Interviewer: The binder covers a mostly beta-strand surface of a filamin sequence from Pancrustacea, with loops at its edges.

The target is: MKVYDVTAIKVKNVNNGTVGKPVVFLVETSQAGPGNLEVTVNGGRVPTSAQAQGQHTYAISFTPREAQNHTVELRFNGQDVPGSPFTCKHPFEC

The starting design, an 84-residue helical minibinder, is: SDVQAAQIFDFIMEIAAKDAEEELPGEKGEVKKVKGEVRAELRNEFIRMYNKLPDDNAKLLKMIKNMVQKAKKRIKKKVKKRLH

Computed backbone of the complex, before any changes:
């Protein structure tokens, strides 16, 4: 029986972004158990990449094209991650 | 920019050190000591690679993954050498 806890997922902003440059943030799943991470930015209008970067860490990246807030939705096994949706503000801080 | 590259590299080293600690149980103290050496050895290489990379998120994340693995392997080698 697989047990997971979406509330144990932690999100860290890695860098301050600027228009035209990538924003990177990390999602740590070490205490959440098994599962799949889903990420969308502005309802899927902003292309987003995700990559496992270690045993329990995913790196997420998108490139803002406009000086506006970007809404990031994170789901783990179909459930919203704590703090999701969150807003990357201008200048970009998540 | 070099600031963004440095921010990303700091997290690369955090990920690599954490993974190395998990793969070498009981050696957390030695991993912490070695982390600084490996950071110094790899920092400029990463900054150069980041500054050459086109704005492609998937390629950036792949480069980050490759550097995490490189840093982790080097940390583990140095820790094992210090223990023997």
């Amino acid at each position: 029986m697989k047990v997971y806890d979406v509330t144990a997922i932690k999100v860290k902003n890695v860098n301050n972004g600027t228009v035209g440059k990538p924003v990177v943030f990390l999602v740590e799943t070490s205490q959440a158990g098994p599962g799949n991470l889903e990420v969308t930015v502005n309802g899927g209008r902003v292309p987003t990449s995700a990559q496992a970067q270690g045993q329990h860490t995913y790196a997420i990246s998108f490139t803002p094209r406009e000086a506006q807030n970007h809404t990031v939705e994170l789901r783990f096994n179909g459930q919203d991650v704590p703090g999701s949706p969150f807003t990357c503000k201008h200048p970009f801080e998540c | 920019s070099d600031v963004q590259a440095a921010q990303i590299f700091d997290f690369i080293m955090e990920i690599a050190a954490k993974d190395a600690e998990e793969e070498l149980p009981g050696e957390k103290g030695e991993v912490k000591k070695v982390k600084g050496e490996v950071r110094a050895e790899l920092r400029n290489e990463f900054i150069r690679m980041y500054n050459k990379l086109p704005d492609d998120n998937a390629k950036l994340l792949k480069m980050i993954k490759n550097m995490v693995q490189k840093a982790k392997k080097r940390i583990k080698k140095k820790v094992k050498k210090r223990l023997h």

How do they meet?

Designer: All structures and outcomes here are model predictions, and experiments might disagree. The binder's first helix lies across target Lys12, Val14 and Leu26, while its third covers Pro22 and the strands carrying Gln51 and Ser61. Each round edits the best design so far, the template.

Interviewer: What does I15M/K18V do? Binder Ile15 rests on target Leu26, Gln53 and Thr57, and binder Lys18 forms a salt bridge with target Glu28.

Designer: The design ranks better and becomes the template. Met15 only grazes target Gln53 and Val18 has no lasting partner, so their contacts don't explain the gain. Small adjustments elsewhere may help, such as a new backbone hydrogen bond between binder Ala58 and target Ser49.

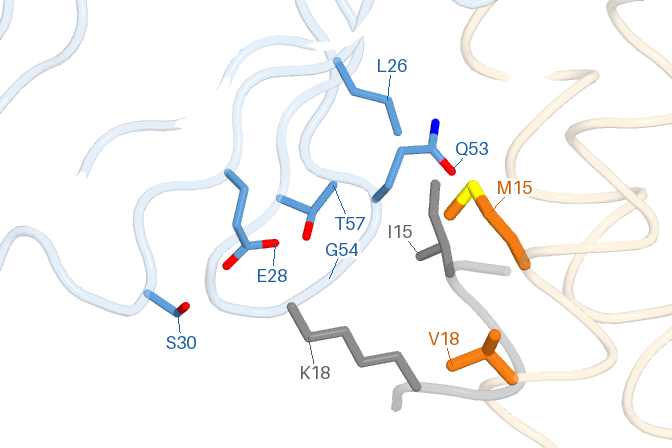
I15M/K18V near target Leu26, Glu28, Gln53 and Thr57, with old side chains gray, new ones orange and target residues blue. Dashes in these pictures mark polar contacts in a single prediction; some don't hold up in repeat predictions, and the text doesn't count them.

Interviewer: And Q4G/Q7F/D55A? Binder Gln4 and Gln7 both hydrogen-bond to the backbone of target Asn16, and binder Asp55 pairs with target Arg65.

Designer: It ranks far worse, with no reliable placement on the target. None of the replacement side chains can make those polar links, which may be why, though the edits can't be judged separately.

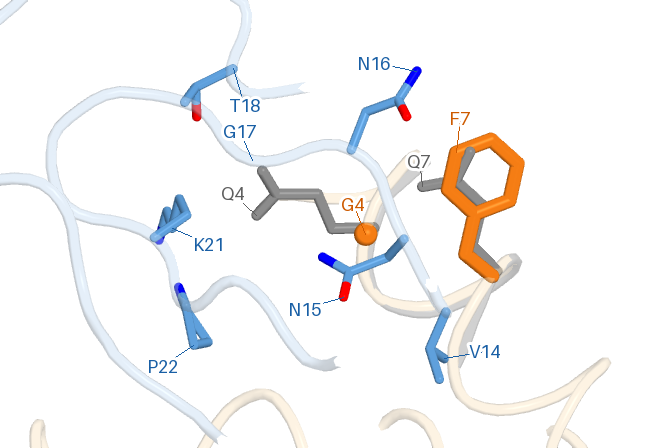
Q4G and Q7F beside target Asn15, Asn16 and Lys21.

Interviewer: Next is Q4L/I8G/I64V. Binder Gln4 touches target Asn16 and Lys21, Ile8 meets target Asn15, and Ile64 brushes target Val24 and Gln53.

Designer: The modelled interaction gets much stronger, making this the template. The binder shifts: Leu4 lies along target Asn13, Val14 and Asn15, binder Gln7 hydrogen-bonds to target Lys12, and binder Phe11 reaches target Lys10. Gly8 and Val64 make only faint contact. Removing bulk may let the first helix settle closer, but the gain belongs to the edits together.

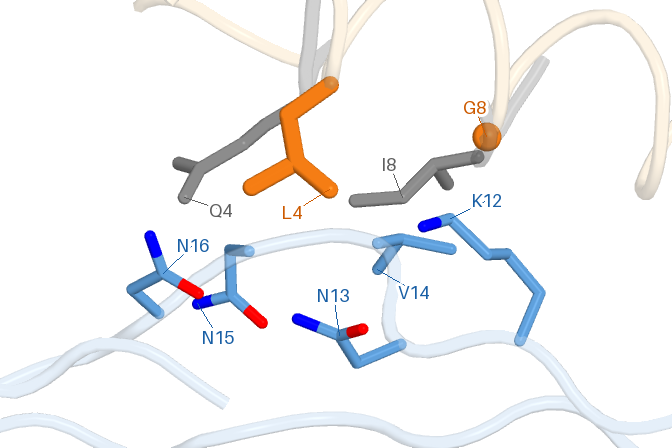
Q4L and I8G against the target stretch from Lys12 to Asn16.

Interviewer: What about E22L/L61Y? Binder Glu22 hydrogen-bonds to target His56, and binder Leu61 sits across target Ser49 to Gln51 and Ala59 to Ser61.

Designer: That is predicted to be very damaging, and the binding arrangement becomes uncertain. Leucine cannot keep the hydrogen bond, and tyrosine may be too large for the spot. Either could be responsible.

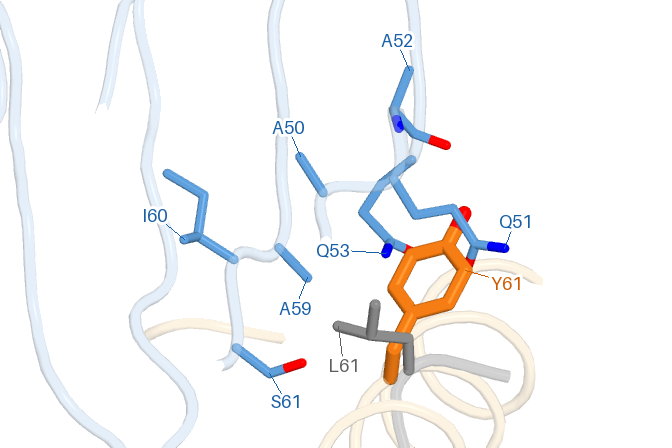
L61Y near target Gln51, Ala59 and Ser61.

Interviewer: Then G8I restores the original isoleucine, where binder Gly8 lightly touches target Val14 and Leu26.

Designer: The design ranks far worse and has no dependable position. The starting design accommodates isoleucine here, but the shifted helix apparently leaves no room for it. A residue with little contact can still matter by allowing its neighbors to approach.

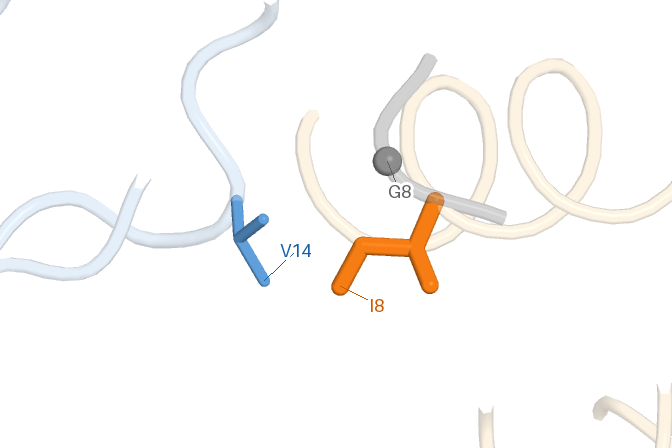
G8I next to target Val14.

Interviewer: How does L4Y/F11Q fare? Binder Leu4 covers target Asn13 to Asn15, while binder Phe11 spans target Lys10 to Lys12 and Leu26 to Glu28.

Designer: It is predicted to bind much more weakly, with no convincing complex. Glutamine would give up the broad aromatic face bridging those strands, a plausible cause, although the bulkier Tyr4 could contribute too.

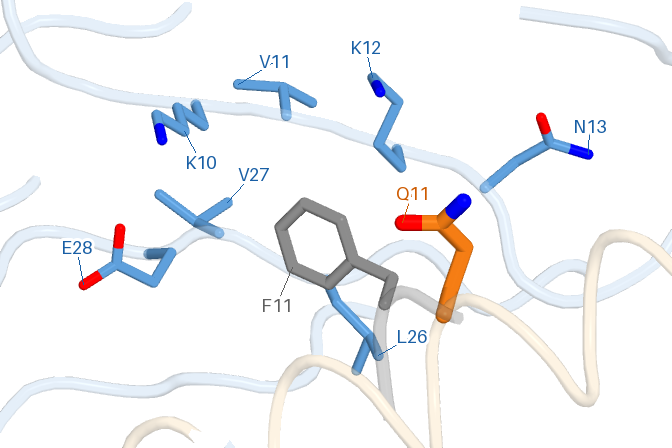
F11Q among target Lys10, Lys12, Leu26 and Glu28.

Interviewer: And V64F? Binder Val64 just reaches target Leu26, Gln53 and Ala59.

Designer: The modelled interaction gets weaker. Phe64 does settle against target Val14 and Val24, but binder Val18 and Asp19 both lose hold of target Thr57. The ring may wedge the first helix away, trading useful contacts for its own.

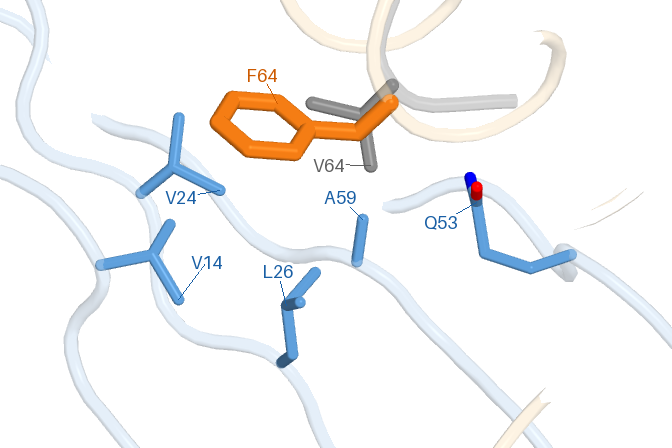
V64F near target Val14, Val24 and Leu26.

Interviewer: What happens with M15N? In this template, binder Met15 lies against target Leu26, Gln53 and Thr57.

Designer: It ranks far worse, and its placement is unreliable. Both isoleucine and methionine can cover target Leu26 with a nonpolar surface. Asparagine is short and polar, so it probably covers that patch poorly.

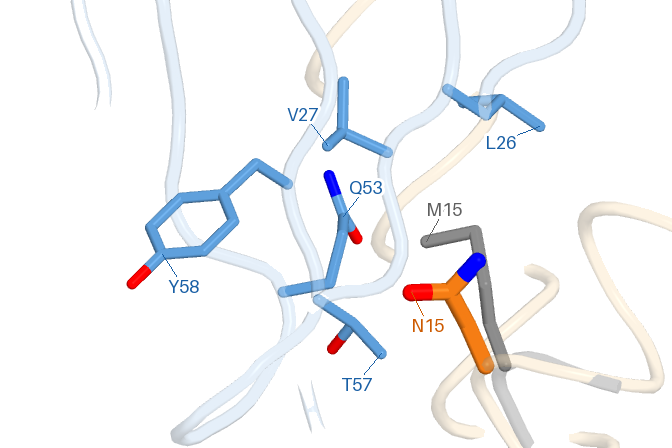
M15N facing target Leu26, Gln53 and Thr57.

Interviewer: Now K65Q, where binder Lys65 leans on target Gln51 and Gln53?

Designer: That is predicted to be tolerated, ranking about the same, so the template stays. Gln65 skims target Gln51 to Gln53, and nearby contacts are both gained and lost. The lysine has no salt bridge to the target, which may make its charge dispensable.

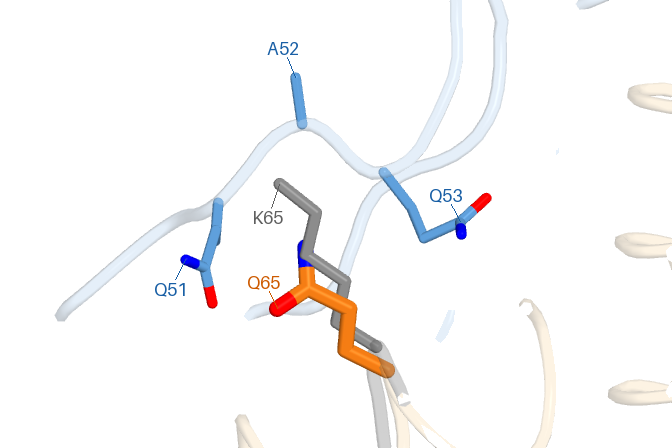
K65Q beside target Gln51, Ala52 and Gln53.

Interviewer: What of M15H/N57H? Binder Met15 has those same partners, and binder Asn57 touches target Phe62 and hydrogen-bonds to Thr63.

Designer: The pair ranks far worse. Yet His15 hydrogen-bonds to target Glu28 and Thr57, and His57 to target Ser49 and Thr63. The binder shifts, and its Leu4 leaves target Asn13 to Asn15. The new bonds seem not to repay that loss or the cost of taking polar groups out of water.

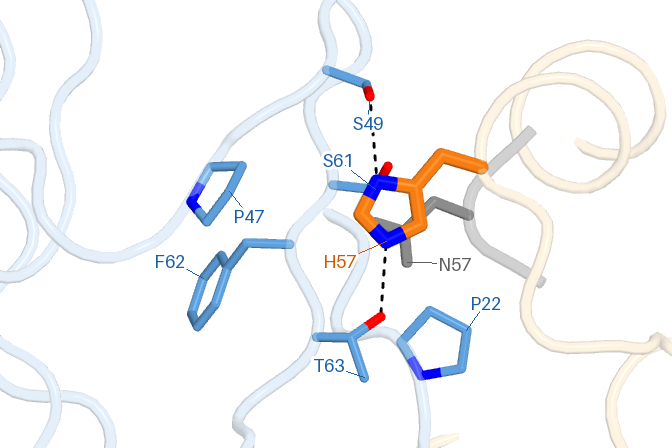
N57H near target Ser49, Ser61, Phe62 and Thr63.

Interviewer: Consider L4S/F11Y/E22D. Binder Leu4 lies by target Val14, Phe11 bridges target Lys12 and Leu26, and Glu22 bonds to target His56.

Designer: Predicted binding is much weaker, and no clear arrangement emerges. Serine offers less nonpolar surface, tyrosine adds a hydroxyl that needs room, and aspartate shortens the reach. Any of these might be the trouble.

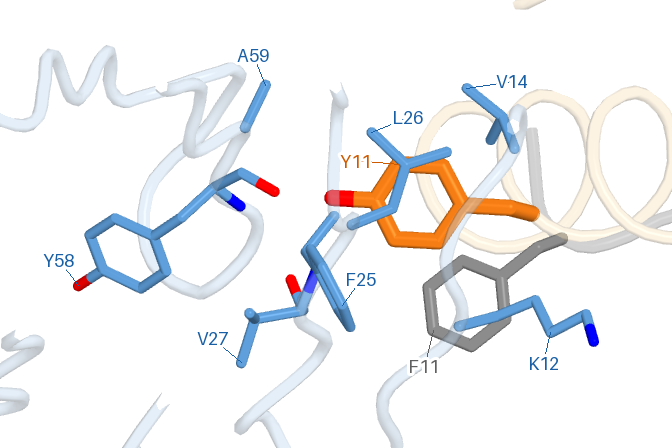
F11Y near target Lys12, Val14 and Leu26.

Interviewer: How about G8S, again where binder Gly8 grazes target Val14 and Leu26?

Designer: This too is predicted to be very damaging, leaving the binder's position in doubt. With both serine and isoleucine faring badly in this template, the likeliest reading is that even a small side chain obstructs the helix's approach.

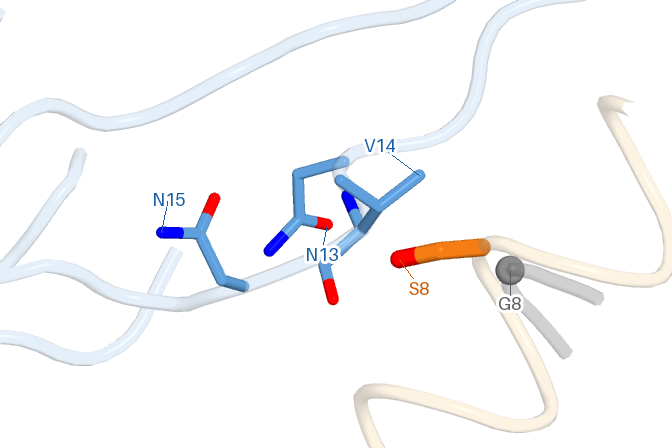
G8S beside target Asn13, Val14 and Asn15.

Interviewer: And N57T/L61A? Binder Asn57 bonds to target Thr63, and binder Leu61 covers the strands around target Gln51 and Ala59.

Designer: The design ranks far worse, without a trustworthy fit. Threonine may miss the hydrogen bond, and alanine would leave much of leucine's patch bare. Together they probably loosen the third helix's grip.

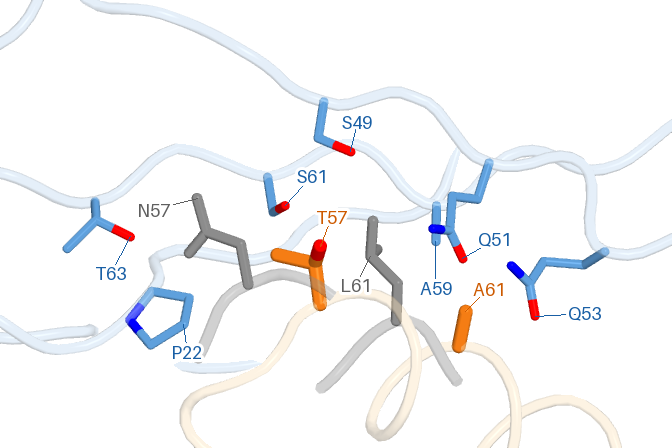
N57T/L61A over target Ser49, Gln51, Ala59, Ser61 and Thr63.

Interviewer: Next comes Y50H/D55A. Binder Tyr50 brushes target Val14, and binder Asp55 now forms a salt bridge with target Lys21.

Designer: It is predicted to bind more weakly. His50 hydrogen-bonds to the backbone of target Val14, but Ala55 merely skims target Gly20 and Pro22, and binder Lys65 loses target Gln51. The missing salt bridge is a reasonable suspect, though it isn't tested alone.

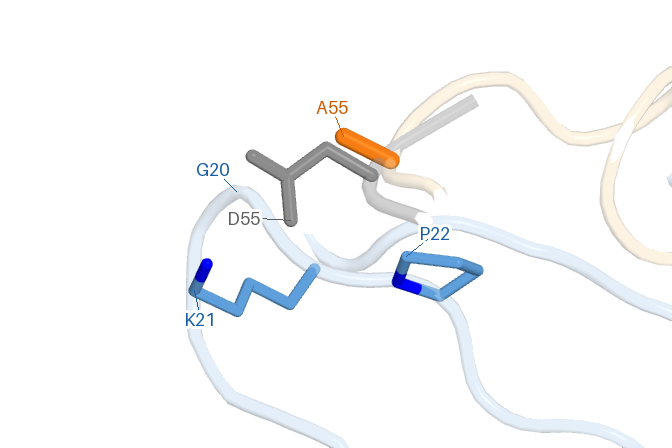
D55A near target Gly20, Lys21 and Pro22.

Interviewer: What does F11Q/I12M/L61T do? Binder Phe11 and Ile12 both touch target Leu26, and binder Leu61 lies over target Ala59 and its neighbors.

Designer: The modelled interaction gets far weaker, and the complex is poorly defined. Both contacting helices trade a large nonpolar side chain for a polar one, which could explain it. Met12's own effect is unknown.

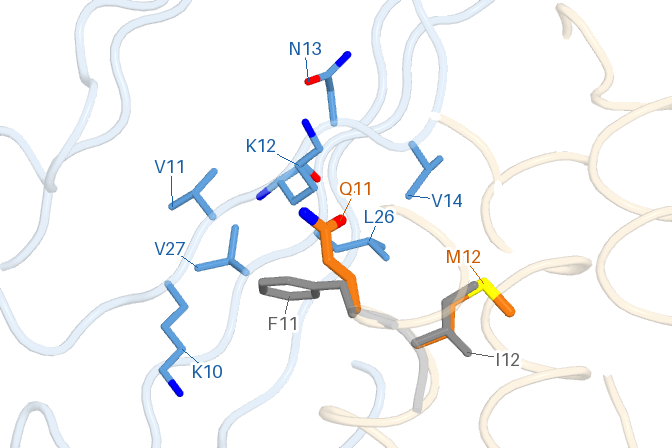
F11Q and I12M near target Lys12, Val14 and Leu26.

Interviewer: And D19L/L53Q? Binder Asp19 hydrogen-bonds to target Thr57, and binder Leu53 rests against target Asn15.

Designer: It ranks far worse. Leu19 only brushes target Gln53, Gly54 and Thr57, while the binder's new Gln53 hardly reaches target Asn15 and Lys21. Binder Val18 also loses target Thr57, and Glu22 its bond to target His56. That end of the helix may need a polar anchor, though the loop edit could share the blame.

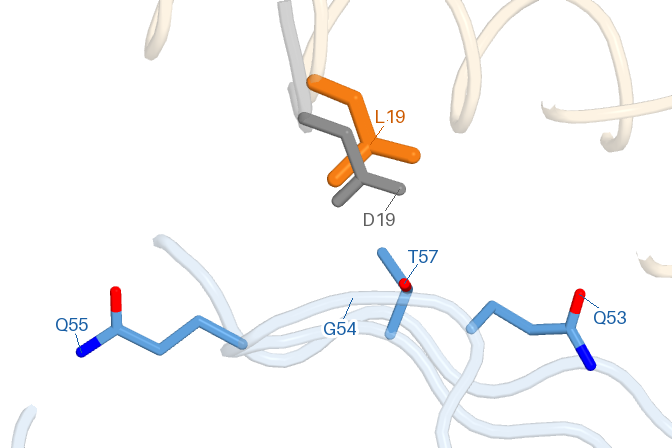
D19L beside target Gln53, Gly54 and Thr57.

Interviewer: What about D19N, at that same binder Asp19 bonded to target Thr57?

Designer: This is predicted to be advantageous, and it becomes the template. Asn19 keeps the bond to target Thr57 and adds one to the backbone of target Gln53. Unlike aspartate, its amide can donate a hydrogen bond as well as accept one, which probably outweighs the contacts lost by binder Ile12 and Leu61.

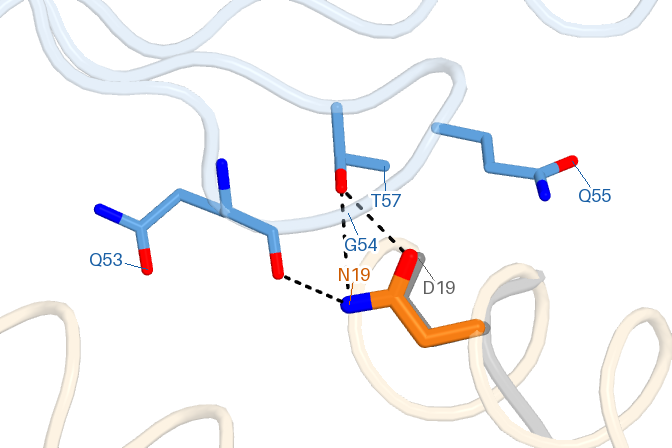
D19N beside target Gln53, Gly54 and Thr57.

Interviewer: Which design is best overall?

Designer: The one carrying Q4L/I8G/I15M/K18V/D19N/I64V. It ranks far better than the start, and its interface is predicted with confidence.

Its sequence is: SDVLAAQGFDFIMEMAAVNAEEELPGEKGEVKKVKGEVRAELRNEFIRMYNKLPDDNAKLLKMVKNMVQKAKKRIKKKVKKRLH

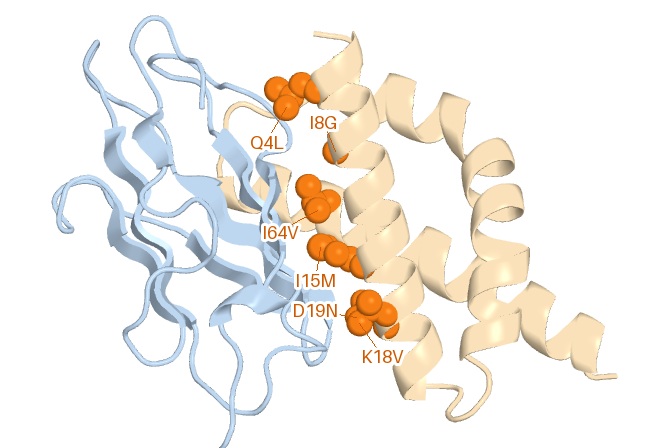
The final complex, with the target pale blue, the binder pale orange and side chains that differ from the start as orange spheres.

Interviewer: So what does this target want from a binder?

Designer: The predictions favor a close-lying first helix with nonpolar side chains: binder Leu4 along target Asn13 to Asn16, Phe11 between target Lys12 and Leu26, and Met15 over target Leu26 and Thr57. On the third helix, binder Leu61 covers target Gln51 and Ala59. The case for Leu4, Phe11 and Leu61 rests on contacts and combined edits, so it is less direct.

Around that core, they favor well-placed polar groups, most clearly binder Asn19, whose amide reaches target Thr57 and the Gln53 backbone. Binder Glu22, Asp55 and Asn57 also look worth keeping, for target His56, Lys21 and Thr63 respectively, while binder position 65 accepts lysine or glutamine.

In this arrangement, they favor glycine at binder position 8 and argue against an aromatic ring at 64, a short polar residue at 15, or extra contacts that displace the first helix.